Client: What surface of the target, a bacterial rubredoxin, does the binder cover?

Consultant: The modelled site is a face of beta strands and their adjoining loops, in the latter half of the chain. All the structures and outcomes here come from computation, not from experimental measurement.

Client: Here is the target sequence: MDRYQCRCQYVYDPVKGDATQGIAPMTPFADLPDSWVCPLCGLSKNFFVKEVGKPTSEQGHPTIKVTVKCFTTLRKAETCDMGEGTEHQLFEGATIHDLVEKLDIPMEAVMIVFVNNTEVDFQTVLKNGDRVALSPKTGGM

And here is the starting minibinder, 63 residues long: NLFDGLSEEERILFGDMMYFMYDETNRPWKNGEFKSEKEYKKYFKEREKLYIKEFMRILRARQ

Structure prediction before any mutation:
């Protein structure tokens, strides 16, 4: 979990939380309500910046990028085509199930999933650079 | 003959699966993972059979 620093130099530490506003220990900055303000100066979350250091992919919640293709009735023009594919960003550890939900495709509409030319199941964990294809059940789906 | 009796939707699905198979199977050749074109062609035939089998599985599941 990342620390965030206010313009006034106050540092929000997610390990400690903020008891003055009822924020429990182990609360990520992103989970703070929009009504939360700096306990020292009263500025909103918009005036906080992630404390200096590492690239976001190495700290906090690293992400992966995958390329997705959808067959026939699963095609969606801007989110899942069949030509060059569409790139999507997911949190590290995301599964095929998470991807299909992100694409707003019903699980029951998908019959076969391919990752890198190999059939897999919905619980398969994706890796950065994976190539995913989704094949539907036929008959009007 | 494979196309005999397929609906338009089924023909499109077959085309999509074969296009995808071509892209994915050609990748190891482009990456230099085969010592010869003969080895690649053998690999290609094996992958093609797999994709046709998967397509037939989809057809049977539509009942």

With that as the reference, the best design so far, what does F20L do?

Consultant: It ranks worse. Leucine replaces an aromatic ring in the binder's first helix with a smaller, branched side chain. Neither design can be placed reliably on the target, so there are no contacts to explain the difference.

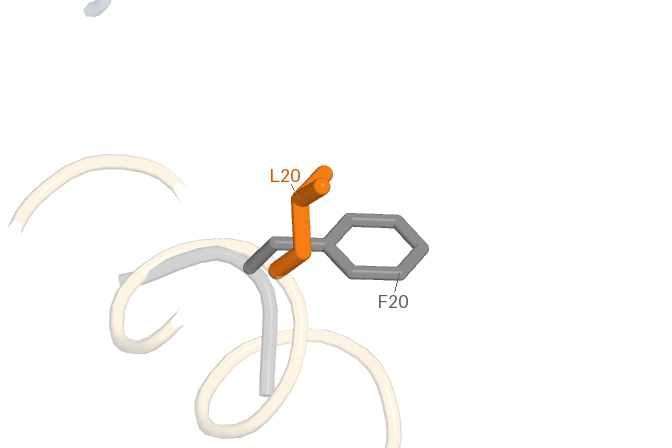
F20L is shown with the old binder laid onto the new pose and no target residue near enough to draw; close-ups use gray for the old side chain, orange for the new and blue for target residues. Dashes in these pictures mark polar contacts in a single prediction; a bond that most other predictions lack is treated as absent in the text.

Client: What about Y19F, next door?

Consultant: Predicted binding is reduced. The mutation removes the hydroxyl of binder Tyr19 and keeps its ring, but the binder still has no well-defined position on the target. The starting design remains the reference.

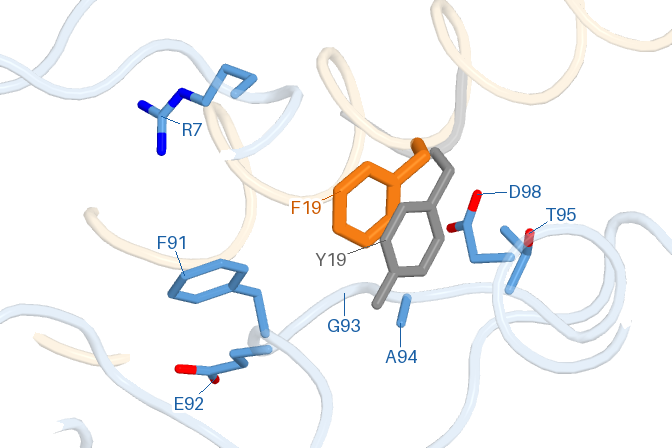
Y19F is shown with the old binder laid onto the new pose, near target residues including Arg7, Phe91, Glu92 and Asp98.

Client: And F20W+E54Y, one in each helix?

Consultant: That variant ranks far better and becomes the reference. The binder now docks in a definite way. Its Trp20 lies against target Lys69, Phe71, Phe114, Arg131 and Ala133, while its Tyr54 meets target Ile112, Phe114 and Glu119. The broad rings plausibly cover nonpolar surface on the strands, and removing Glu54 may avoid repulsion from Glu119. Because the mutations come together, neither can take the credit alone.

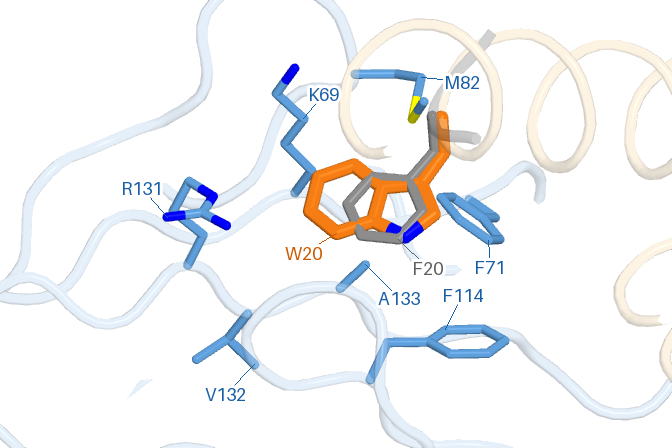
F20W is shown among target Lys69, Phe71, Met82, Phe114, Arg131, Val132 and Ala133.

Client: How does R27Q fare on that background?

Consultant: Predicted binding is greatly reduced. Binder Arg27, in the first helix, rests against target Arg131 despite their shared positive charge, and with glutamine the docking becomes uncertain. Arginines can stack their flat ends, so the contact may be worth more than the repulsion costs.

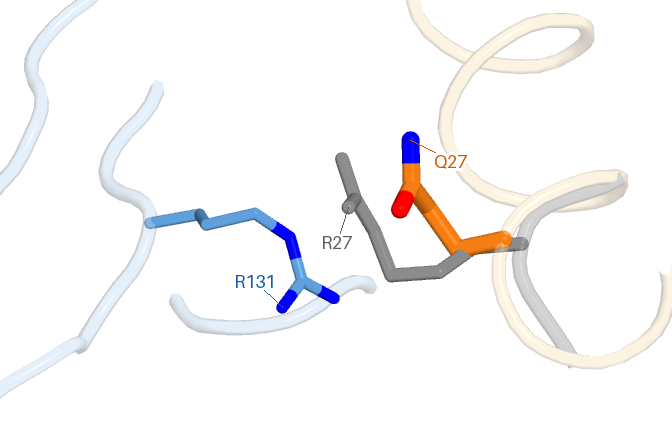
R27Q is shown beside target Arg131.

Client: What happens with L13I?

Consultant: It ranks about the same, so Leu13 stays. That first-helix leucine touches target Phe71, Thr72 and Pro136, and isoleucine gives up Phe71. Elsewhere, binder Thr25 and Tyr43 gain hydrogen bonds to target Asn117, while packing against target Thr73, Ile112 and Thr138 thins. The gains and losses may cancel.

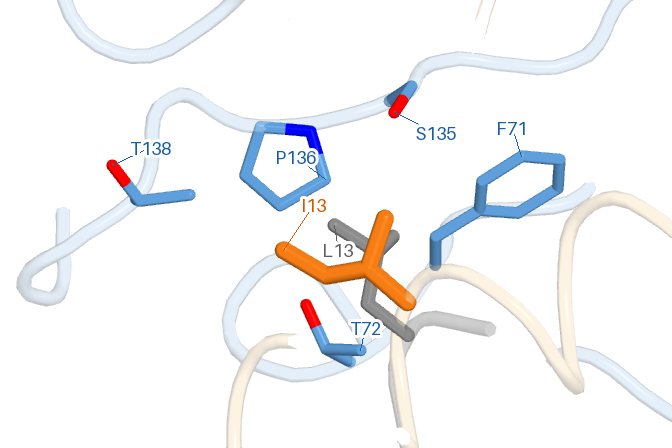
L13I is shown with target Phe71, Thr72, Ser135, Pro136 and Thr138.

Client: And L13Q at the same position?

Consultant: This one ranks far worse, and the binder no longer settles reliably on the target. Since isoleucine is tolerated and polar glutamine is not, the patch around target Phe71 and Pro136 appears to need a nonpolar partner.

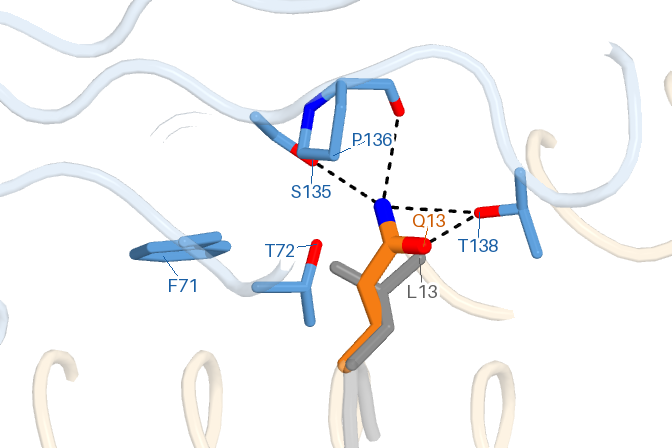
L13Q is shown with target Phe71, Thr72, Ser135, Pro136 and Thr138.

Client: What does E10F do?

Consultant: It sharply reduces predicted binding. Binder Glu10, early in the first helix, only grazes target Thr138, yet phenylalanine leaves no dependable docking. So faint a contact does not explain the loss; an exposed ring might favor competing arrangements.

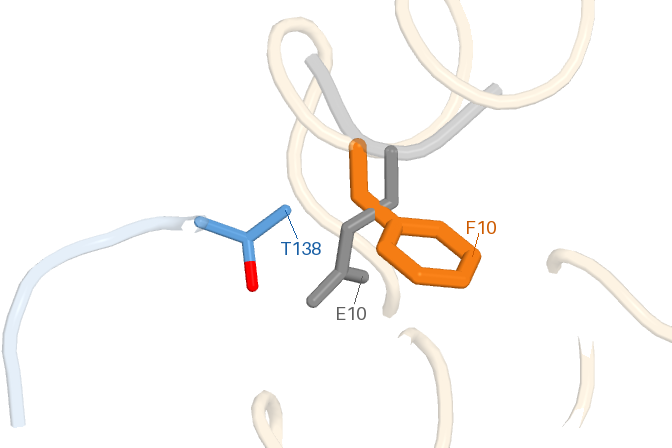
E10F is shown near target Thr138.

Client: How about M17W?

Consultant: The variant ranks far worse. Binder Met17, in the first helix, sits against target Phe71, and with tryptophan the binder's placement becomes doubtful. Flexible methionine probably fits a space that a large, rigid ring cannot.

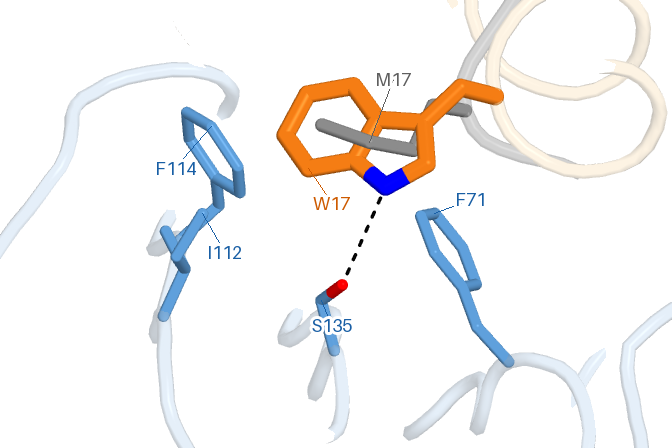
M17W is shown with target Phe71, Ile112, Phe114 and Ser135.

Client: What does Y19F do on the present reference?

Consultant: Predicted binding is improved, and the mutation is carried forward. Binder Tyr19 only brushes target Met82, whereas Phe19 packs against it, and binder Trp20 also reaches target Val132. The less polar ring likely suits methionine. The same mutation ranks worse on the starting design, so its value seems to depend on an already docked binder.

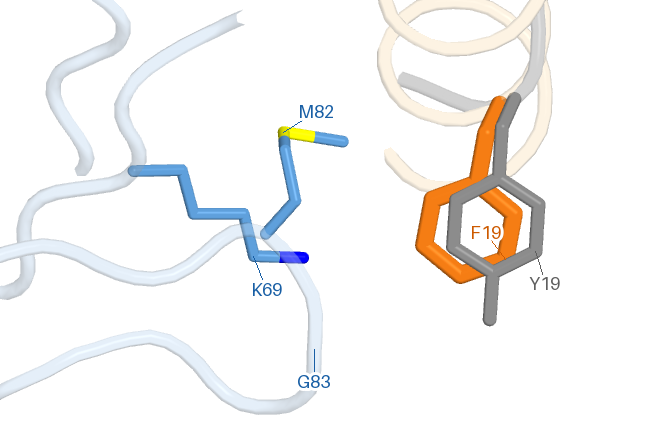
Y19F is shown with target Lys69, Met82 and Gly83.

Client: And M17F?

Consultant: It ranks far worse. Phenylalanine keeps the contacts Met17 now has with target Phe71 and Phe114 and adds Ser135. However, binder Glu9, Trp20 and Tyr51 lose their packing against target Thr73, Val132 and Asn117, respectively. Together with M17W, this suggests that a rigid ring here disturbs the surrounding fit, even when it touches more of the target itself.

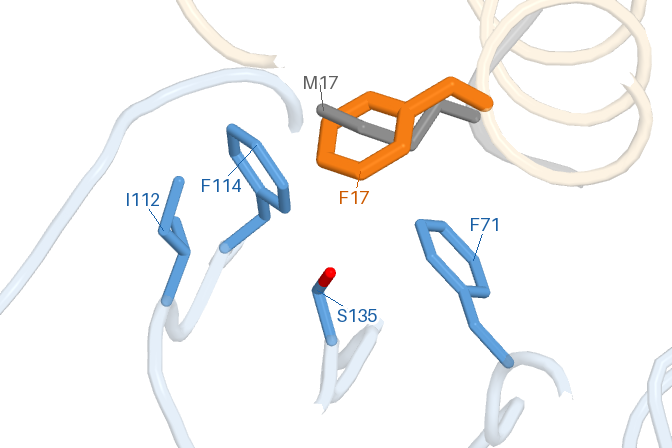
M17F is shown with target Phe71, Ile112, Phe114 and Ser135.

Client: What about R47Q, in the second helix?

Consultant: That ranks better and becomes the reference. Binder Arg47 hydrogen-bonds to both the backbone and side chain of target Asn117. Gln47 keeps only the side-chain bond, but binder Glu24 now bonds to that backbone and Tyr43 to the side chain. The shorter, neutral amide may let its neighbors gather around Asn117.

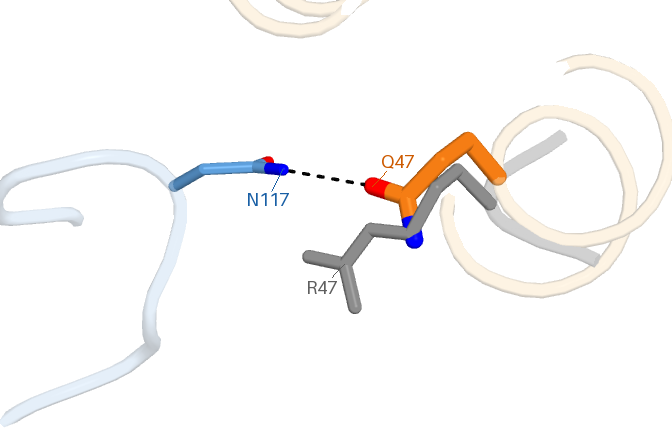
R47Q is shown beside target Asn117.

Client: How does E37K compare?

Consultant: Predicted binding is essentially unchanged, and the reference stands. Neither glutamate nor lysine at this second-helix position makes lasting contact with the target, which probably explains why reversing the charge matters so little.

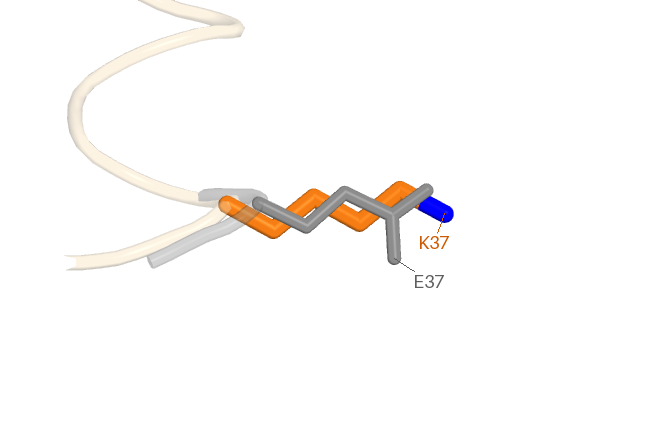
E37K is shown with no target residue near enough to draw.

Client: And R27W?

Consultant: It ranks far worse. The contact between binder Arg27 and target Arg131 gives way to uncertain docking. Neither glutamine nor a flat aromatic ring substitutes, so arginine's particular reach, shape or charge seems to matter, though the contacts do not reveal which.

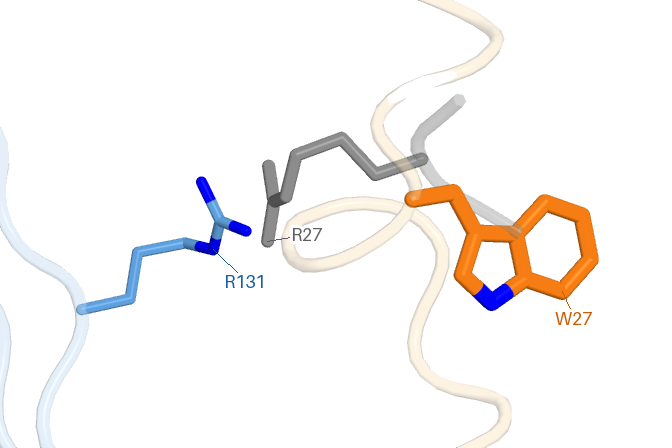
R27W is shown beside target Arg131.

Client: What comes of I12E?

Consultant: The ranking hardly moves, and Ile12 is retained. Both side chains lean on target Thr72 from the first helix. Presumably the carbon stem of glutamate supplies that contact while its charge stays exposed to water.

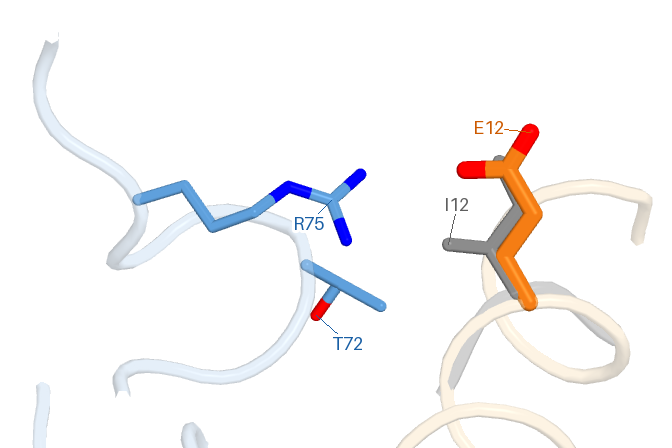
I12E is shown with target Thr72 and Arg75.

Client: What about Y51L?

Consultant: Predicted binding is reduced. From the second helix, binder Tyr51 lays its ring on target Phe114 and hydrogen-bonds to Asn117; leucine does neither. Binder Trp20 also shifts, gaining target Asn117 but losing Lys69, Arg131 and Val132. Tyrosine seems suited to spanning nonpolar and polar surface, and may help position Trp20.

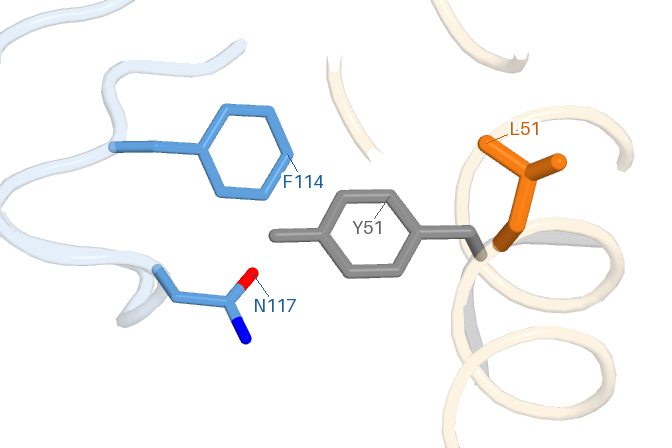
Y51L is shown with target Phe114 and Asn117.

Client: And P28K, in the first helix?

Consultant: It leaves predicted binding about the same and is not kept. Neither residue steadily engages the target. Binder Met17 gains contact with target Phe114, while binder Glu24 loses its bond to the backbone of target Asn117, with no evident net effect.

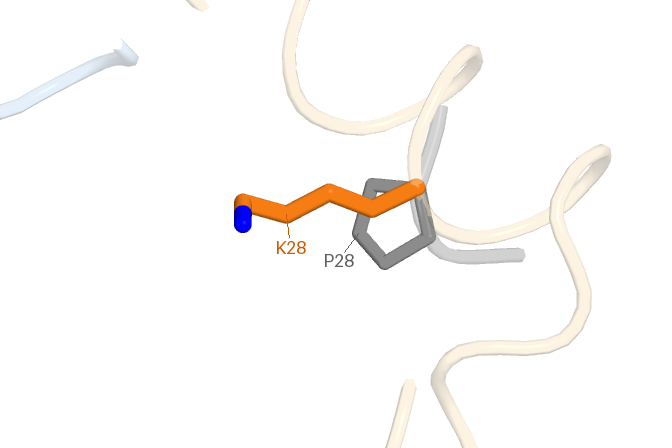
P28K is shown with no target residue close enough to draw.

Client: How does I12E+F34L do?

Consultant: The pair ranks worse. Binder Glu12 keeps contact with target Thr72 and forms a salt bridge with Arg75, while binder position 34, in a loop, stays off the interface. Binder Glu9 trades target Thr73 for Thr138, and Glu24 loses its backbone bond to target Asn117. Since I12E alone is neutral, F34L or the combination is the likely cause, perhaps through the binder's own packing.

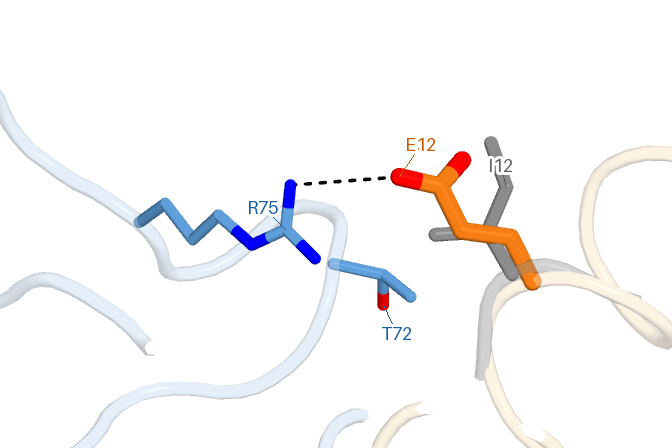
I12E, from I12E+F34L, is shown with target Thr72 and Arg75.

Client: And I12E+Y22M?

Consultant: Predicted binding is reduced here too. Binder Glu12 again pairs with target Arg75, and position 22, in the first helix, has no persistent target contact before or after. Yet binder Trp20 loses target Val132, and Glu24 and Tyr43 lose their hydrogen bonds to target Asn117. Binder Tyr22 may support the interface indirectly, though no variant isolates it.

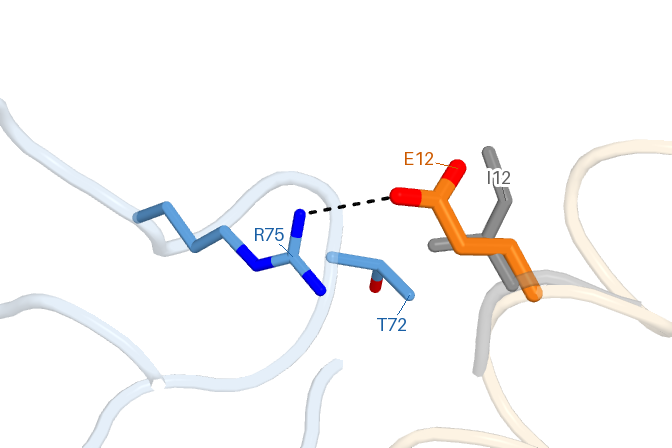
I12E, from I12E+Y22M, is shown with target Thr72 and Arg75.

Client: Which design is best overall?

Consultant: The one carrying Y19F+F20W+R47Q+E54Y, which ranks far better than the start and has a confidently predicted interface. Its sequence is: NLFDGLSEEERILFGDMMFWMYDETNRPWKNGEFKSEKEYKKYFKEQEKLYIKYFMRILRARQ

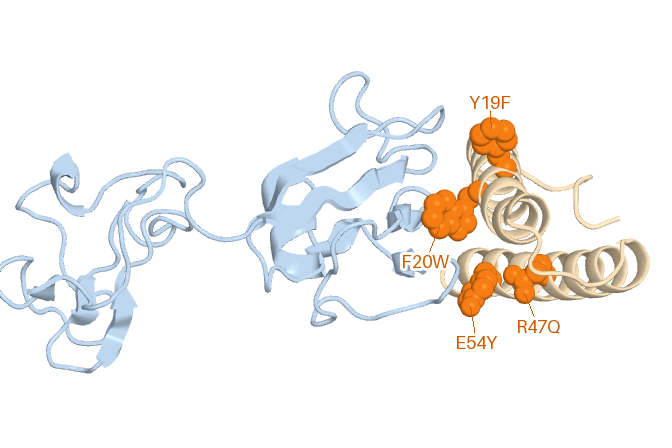
The whole final complex is shown with the target in pale blue, the binder in pale orange and the side chains that differ from the start as orange spheres.

Client: So what does this target want from a binder?

Consultant: The predictions favor aromatic residues over its strands: binder Trp20, Tyr51 and Tyr54 surround target Phe114, with Trp20 reaching Phe71 and Tyr54 reaching Ile112. Beside them, they favor leucine or isoleucine at binder position 13, flexible methionine at 17, and Phe19 against target Met82.

Polar contacts border that center. Binder Gln47, Tyr43, Tyr51 and Glu24 hydrogen-bond to target Asn117, and binder Arg27 lies against target Arg131. The model also has salt bridges from binder Asp16, Asp23, Glu24 and Arg57 to target Arg75, Lys69, Arg131 and Glu119, respectively, though no variant mutates those binder positions.

The predictions disfavor aromatic rings at binder positions 10 and 17, glutamine at 13, leucine at 51, and glutamine or tryptophan in place of Arg27, however awkward its charge looks. More tentatively, they favor keeping binder Tyr22 and Phe34, which may matter without steadily touching the target.